Researcher: The target is a bacterial protein containing a cupin type-2 domain, and the binder is a nanobody.

Target sequence: MIINPEEVPIQNSTNYPDEFKSIVAGRFRQRLGNFAGLTNFGVNLVKLTPGSASALRHWHSSQDEFIYIVEGELTLITDAGEEILTPGMAAGFPKNEANGHHLVNRSTQDAVYLEVGDRSNNDTAYYPDEDLIAKPSDDGKSTIFTRKDGTSYD

Starting nanobody: QVQLQESGGGLVQAGDSLRLSCAASGRTISTYYMGWFRQAPGKEREFVAGINDGGTGTHYADFVKGRFTISRDNVKNTVYLQMNSLKPEDTAVYYCAAQGPFAARLRLETVRYWGQGTQVTVSS

A model of the two together, with the target as the first chain:
Amino acid sequence: MIINPEEVPIQNSTNYPDEFKSIVAGRFRQRLGNFAGLTNFGVNLVKLTPGSASALRHWHSSQDEFIYIVEGELTLITDAGEEILTPGMAAGFPKNEANGHHLVNRSTQDAVYLEVGDRSNNDTAYYPDEDLIAKPSDDGKSTIFTRKDGTSYD
Amino acid sequence: QVQLQESGGGLVQAGDSLRLSCAASGRTISTYYMGWFRQAPGKEREFVAGINDGGTGTHYADFVKGRFTISRDNVKNTVYLQMNSLKPEDTAVYYCAAQGPFAARLRLETVRYWGQGTQVTVSS
């Protein structure tokens, strides 16, 4: 199916607990894969405004991730440090590799990247910088956020 | 489909000001990166100014920085180019341009919609 980006809804929402929502306030997504009916992995076109992050810095137990820079400059922050990525550069993050990662727009202009993430079942997302863990709900239809000791956020 | 219609061009003297308008129809441009290109006779179309969907991010070609100001009114579905201190070398057809959602800036190769153009002529 050919995708015309002008027909794809733009989303600026997050399921993070309230205290963490601001970090992604300038993140805008088009869920291209969902629009085309793809189910095995997500393909999203993402815009980050200056100062915005792609997510809280994290890694996945069961899901591979891939990003490709389309426009602008983005800083990739990992356990190894920081690297500036420019258009045409890419990064991949294998499942079950404890290397917290995210993108931050430290420039003065909007930036755009393509993200691909697989949808393997029973995934846990770990957040090195926050007291936060994300797990699937019992029915697998949603994400449950807790503190690292298991207590819930309200 | 987005349809773009420029207005405000004309003949002026060097040092004068003009304000170009670009009215969009068919779809709201509130999520589009918008801007202006120009084409002088015998030259390739070149970028002039661009503005992001929120109106907070602007880009200008070096040859117009400080003289031209781009703005937008998403309620009126319109983009403006205020051109001050005009020079004879600013003589060109000025085209309004729209690039689809999620552009960081306008590029000639990726513009989705063009206006018909408006002539600006600056006499010395």

Where is the site?

Modeller: It spans a short helix near the target's N-terminus, several strands and nearby loops. Numbering runs sequentially along each chain, without an antibody scheme. All structures and binding changes here are computed, and none is confirmed by measurement.

Researcher: Each trial modifies the best design so far, the template. The first is Q99R, in CDR3, where Gln99 has no steady target contact. Is it worth pursuing?

Modeller: Yes, it is predicted to bind better. Arg99 forms a salt bridge with the target's Glu71, probably helped by both its length and its charge. The binder's Ala104 gains a backbone hydrogen bond to Glu71 and its Pro101 meets the target's Pro5, although its Arg27 loses a salt bridge to the target's Glu6. Q99R enters the template.

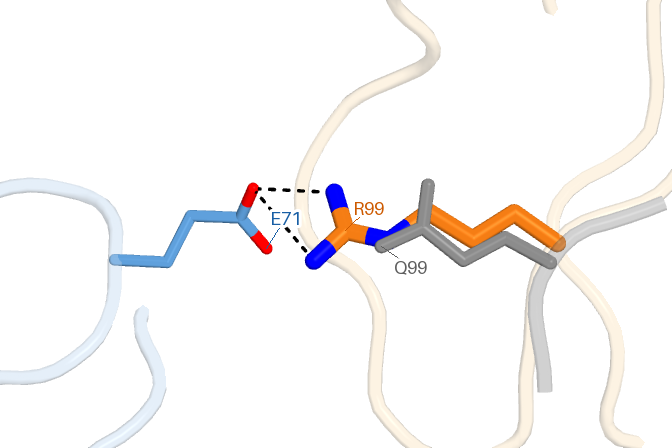
Q99R beside the target's Glu71, with the old side chain gray, the new one orange and target residues blue. Only one of the repeated predictions is pictured each time, with dashes for its possible hydrogen bonds; the text goes by what most predictions agree on, which may be fewer bonds.

Researcher: Thr110 in CDR3 also lacks a steady contact. Does T110G weaken or strengthen the association?

Modeller: Neither, by prediction. Glycine makes no lasting contact either, and the binder's Arg27 newly resting against the target's Glu6 brings no evident benefit. Thr110 stays.

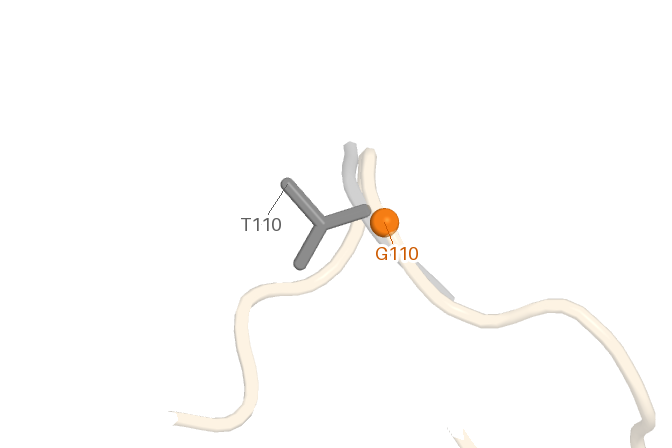
T110G, with no target residue near enough to draw.

Researcher: Thr31 in CDR1 lies against the target's Ile10. Is T31K likely to gain or lose affinity?

Modeller: Predicted affinity holds about steady. Lysine also touches Ile10, its hydrocarbon stem perhaps standing in for threonine's methyl group. The template keeps Thr31.

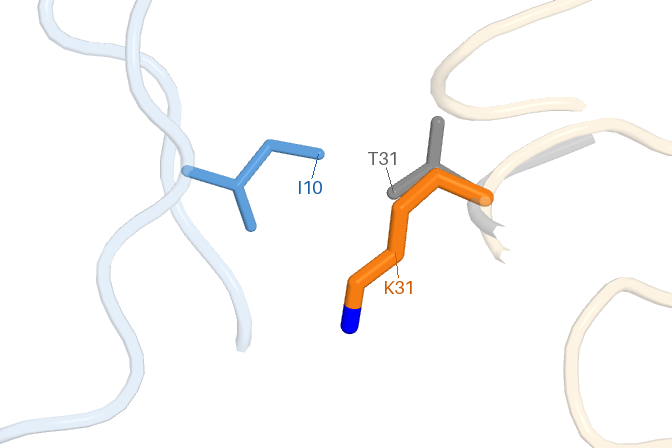
T31K beside the target's Ile10.

Researcher: In CDR3, Arg105 grazes the target's Glu71, while Tyr113 leans on and hydrogen-bonds to the target's Glu6. Is R105D/Y113F harmful or helpful?

Modeller: Very harmful in the predictions, which cannot place the binder reliably. Aspartate may be repelled by Glu71, and phenylalanine lacks the hydroxyl that bonds to Glu6. This pair alone cannot apportion the loss.

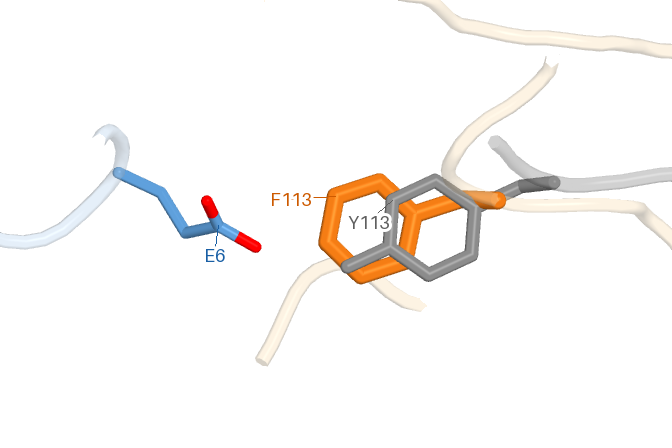
Y113F, one mutation of the pair, beside the target's Glu6.

Researcher: Where does Y113F alone, at that same Glu6 contact, stand relative to the template?

Modeller: Behind it in predicted binding. Phe113 hardly reaches Glu6, and the binder's Tyr32 loses its own hydrogen bond there, so the hydroxyl seems to organize this patch. The pair fared worse still, suggesting that R105D added damage. Neither is kept.

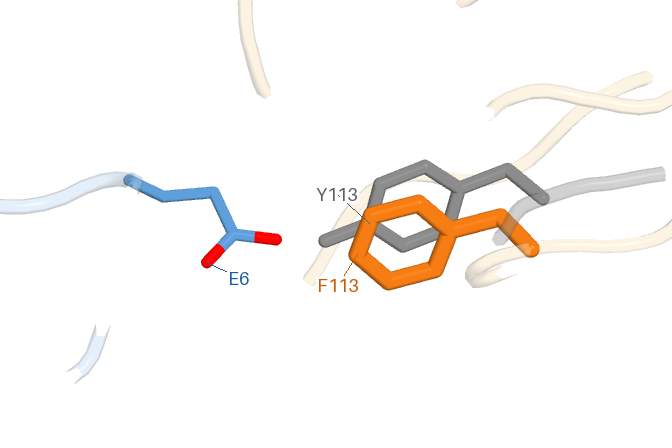
Y113F alone, beside the target's Glu6.

Researcher: Ala103 in CDR3 skims the target's Glu71 and Asp110, and Arg105 skims Glu71. Should A103Y/R105H count as a gain-of-binding variant?

Modeller: No, it is predicted to lose binding, and its position on the target is uncertain. Tyrosine may crowd the loop, but histidine could also be responsible.

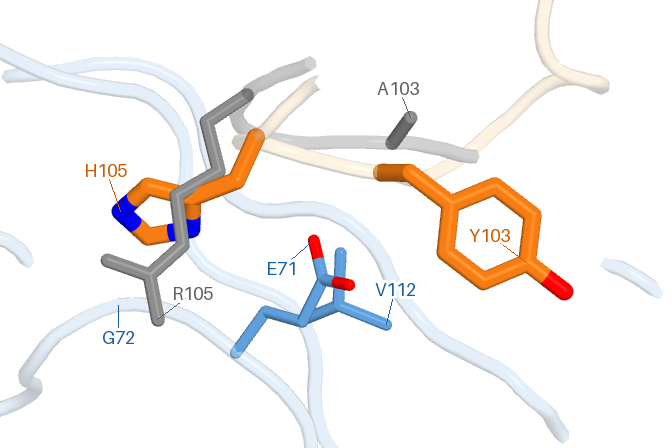
A103Y/R105H near the target's Glu71, Gly72 and Val112.

Researcher: Arg27 in CDR1 hydrogen-bonds to the backbone of the target's Glu6. Phe102 in CDR3 nestles among the target's Ile10, Phe28, Arg29, Gln30, Leu45, Val46 and Lys47. Is R27I/F102R worth pursuing?

Modeller: No, it is predicted to bind far worse, with no dependable arrangement. Isoleucine's side chain cannot donate a hydrogen bond, and arginine would bring positive charge into a partly hydrophobic pocket near Lys47. Either could matter.

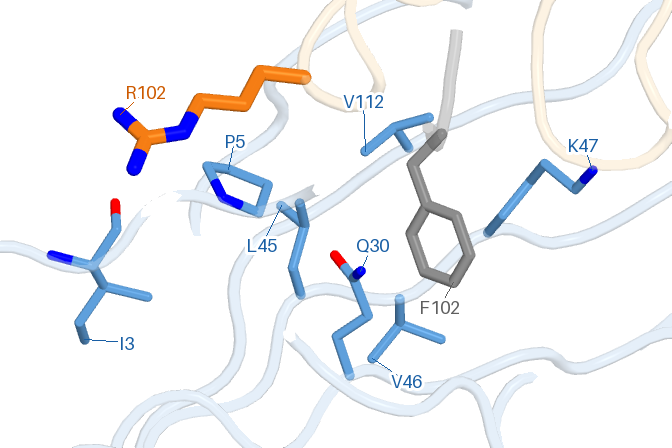
F102R, with the variant laid onto the earlier pose, among the target's Ile3, Pro5, Gln30, Leu45, Val46, Lys47 and Val112.

Researcher: The binder's Arg99 pairs with the target's Glu71. Does R99S weaken or strengthen the association?

Modeller: It weakens it greatly in the model, leaving no convincing complex. Serine is short and cannot form the salt bridge. The starting glutamine held an interface without that bridge, though, so length may matter as well as charge. Arg99 stays.

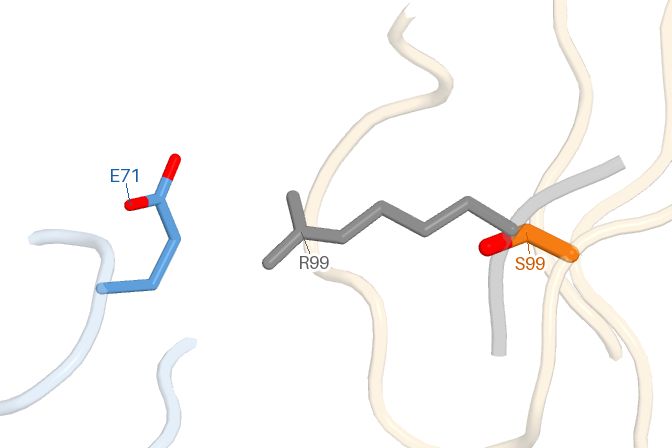
R99S beside the target's Glu71.

Researcher: In CDR3, Gly100 just brushes the target's Glu6, and Ala103 its Glu71 and Asp110. Is G100P/A103V likely to gain or lose affinity?

Modeller: It is expected to lose a great deal, and the docking becomes doubtful. Such faint contacts don't explain that. Proline restricts the backbone and valine adds branched bulk, so either might distort the loop.

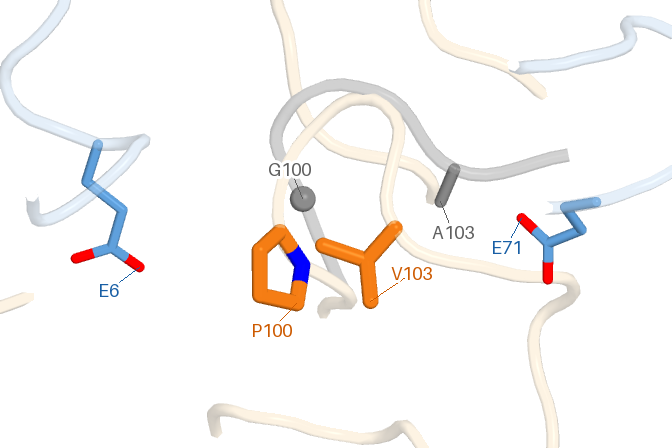
G100P/A103V, laid onto the earlier pose, near the target's Glu6 and Glu71.

Researcher: Arg112 in CDR3 forms a salt bridge with the target's Glu6. Is R112N harmful or helpful?

Modeller: Neither, the predictions suggest. Asparagine has no steady target contact, so the bridge appears dispensable, perhaps because the binder's tyrosines already engage Glu6. With nothing gained, Arg112 remains.

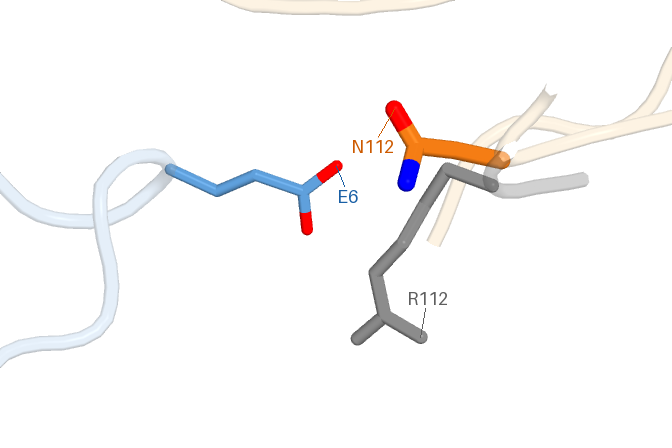
R112N near the target's Glu6.

Researcher: Asn52 in CDR2 hydrogen-bonds to the target's Asp110, and Pro101 in CDR3 rests on the target's Pro5 and Glu6. Where does N52R/P101L stand against the template?

Modeller: Far behind in predicted binding, without a trustworthy placement. Arginine complements Asp110 in charge but may be too long, while leucine gives up proline's rigidity against the helix. Their effects cannot be separated.

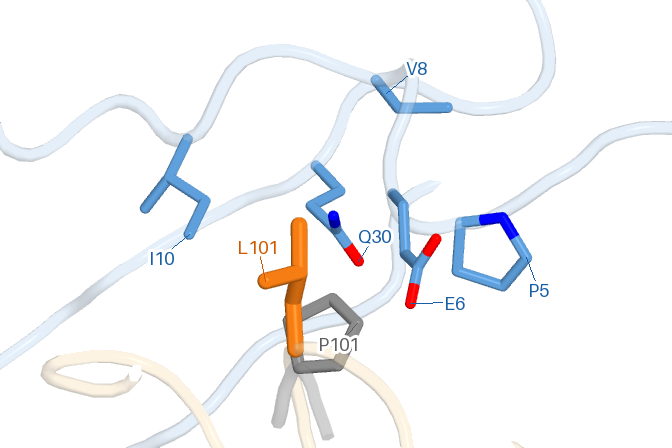
P101L near the target's Pro5, Glu6, Val8, Ile10 and Gln30.

Researcher: Ala104 in CDR3 fits against the target's Glu71 and Asp110, its backbone hydrogen-bonding to Glu71, which Arg105 only grazes. Is A104H/R105E a gain-of-binding variant?

Modeller: No, the computed loss is large and the binding geometry is unresolved. Histidine may be too big to let the backbone approach, and glutamate would put negative charge beside Glu71.

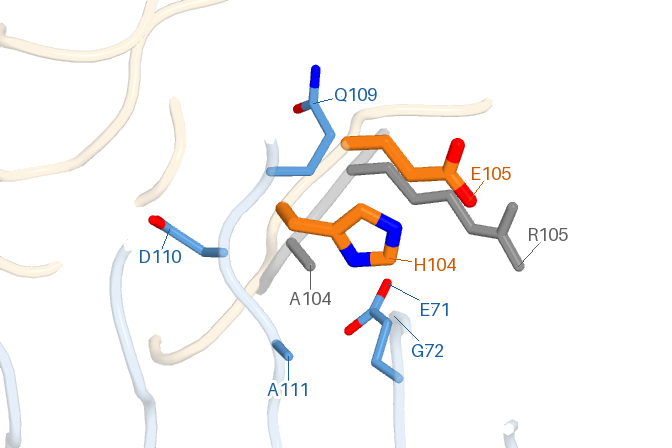
A104H/R105E near the target's Glu71, Gly72, Gln109, Asp110 and Ala111.

Researcher: The binder's Phe102 fills the pocket around the target's Phe28 and Leu45, and Arg105 has its faint Glu71 contact. Is F102Q/R105S worth pursuing?

Modeller: Yes, it is predicted to bind far better. Gln102 still lies against the target's Ile10, Phe28, Gln30 and Leu45, and adds hydrogen bonds to the backbones of Phe28 and Leu45. Ser105 hydrogen-bonds to Glu71. A neutral amide seems to satisfy backbone groups that phenylalanine could only cover, and a short hydroxyl may be better placed than the long arginine. Neither is tested alone, so the credit is joint, and both enter the template.

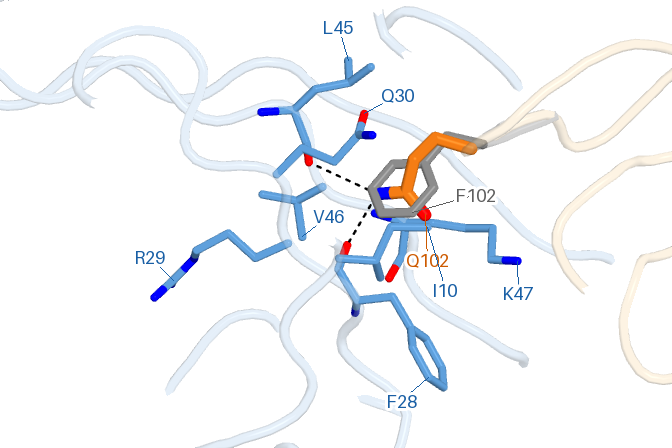
F102Q among the target's Ile10, Phe28, Arg29, Gln30, Leu45, Val46 and Lys47.

Researcher: The binder's Arg27 still bonds to the backbone of the target's Glu6, and Ala104 still sits against the target's Glu71 and Asp110. Does R27K/A104L weaken or strengthen the association?

Modeller: It is predicted to weaken it sharply, and no reliable complex emerges. Lysine keeps the charge but changes the hydrogen-bonding geometry. Leucine, like histidine earlier, may overfill position 104, though both came with another mutation.

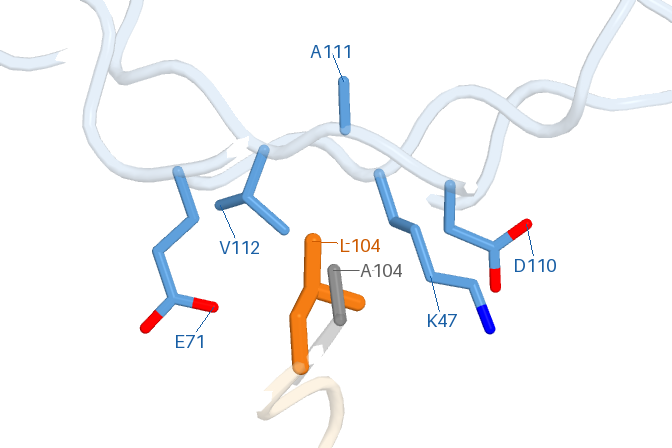
A104L near the target's Lys47, Glu71, Asp110, Ala111 and Val112.

Researcher: In CDR2, neither Gly57 nor His59 has a steady contact in the current template. Is G57I/H59V likely to gain or lose affinity?

Modeller: It is predicted to gain. Ile57 settles against the target's Pro50 and Gln109, while Val59 only brushes Gln109. Isoleucine plausibly extends the interface with nonpolar surface that glycine lacks, but its share isn't isolated. Both mutations are kept.

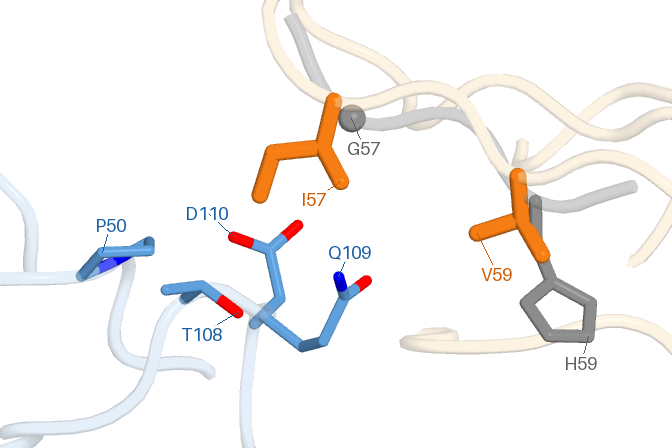
G57I/H59V near the target's Pro50, Thr108, Gln109 and Asp110.

Researcher: Which design is best overall?

Modeller: The one carrying G57I/H59V/Q99R/F102Q/R105S. Its interface is modelled with confidence, and its predicted binding is far better than the starting design's.

Final nanobody: QVQLQESGGGLVQAGDSLRLSCAASGRTISTYYMGWFRQAPGKEREFVAGINDGGTITVYADFVKGRFTISRDNVKNTVYLQMNSLKPEDTAVYYCAARGPQAASLRLETVRYWGQGTQVTVSS

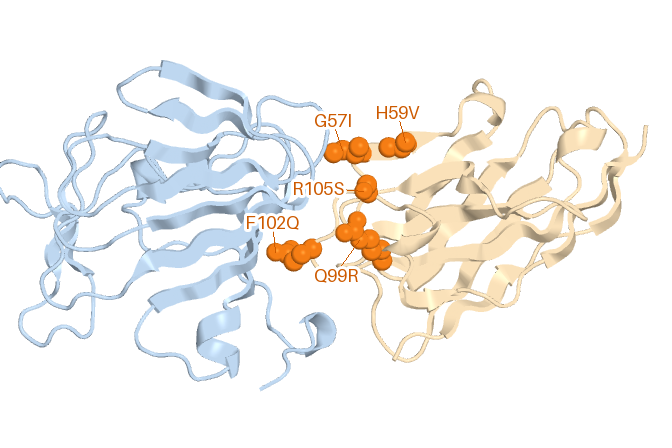
The final complex, with the target pale blue, the binder pale orange and side chains that differ from the start as orange spheres.

Researcher: What does this target want from a binder?

Modeller: The predictions favor a long, positive side chain at binder position 99 to reach the target's Glu71, supported by Ala104's backbone and a small hydrogen-bonding residue at 105. Alongside that serine, they favor glutamine at 102, which both packs into the strand pocket and bonds to its backbone.

At the target's Glu6, they favor keeping Tyr113's hydroxyl. The binder's Tyr32, Arg27 and Pro101 share that patch, while Arg112's salt bridge seems optional. In CDR2, the best design has Asn52 bonding to the target's Asp110, Asp53 pairing with its Lys47, and hydrophobic Ile57 against its Pro50.

The predictions argue against serine at 99 and phenylalanine at 113. On evidence from paired mutations only, they also discourage acids at 105, bulk at 103 or 104, arginine at 52 or 102, and replacing Arg27, Gly100 or Pro101.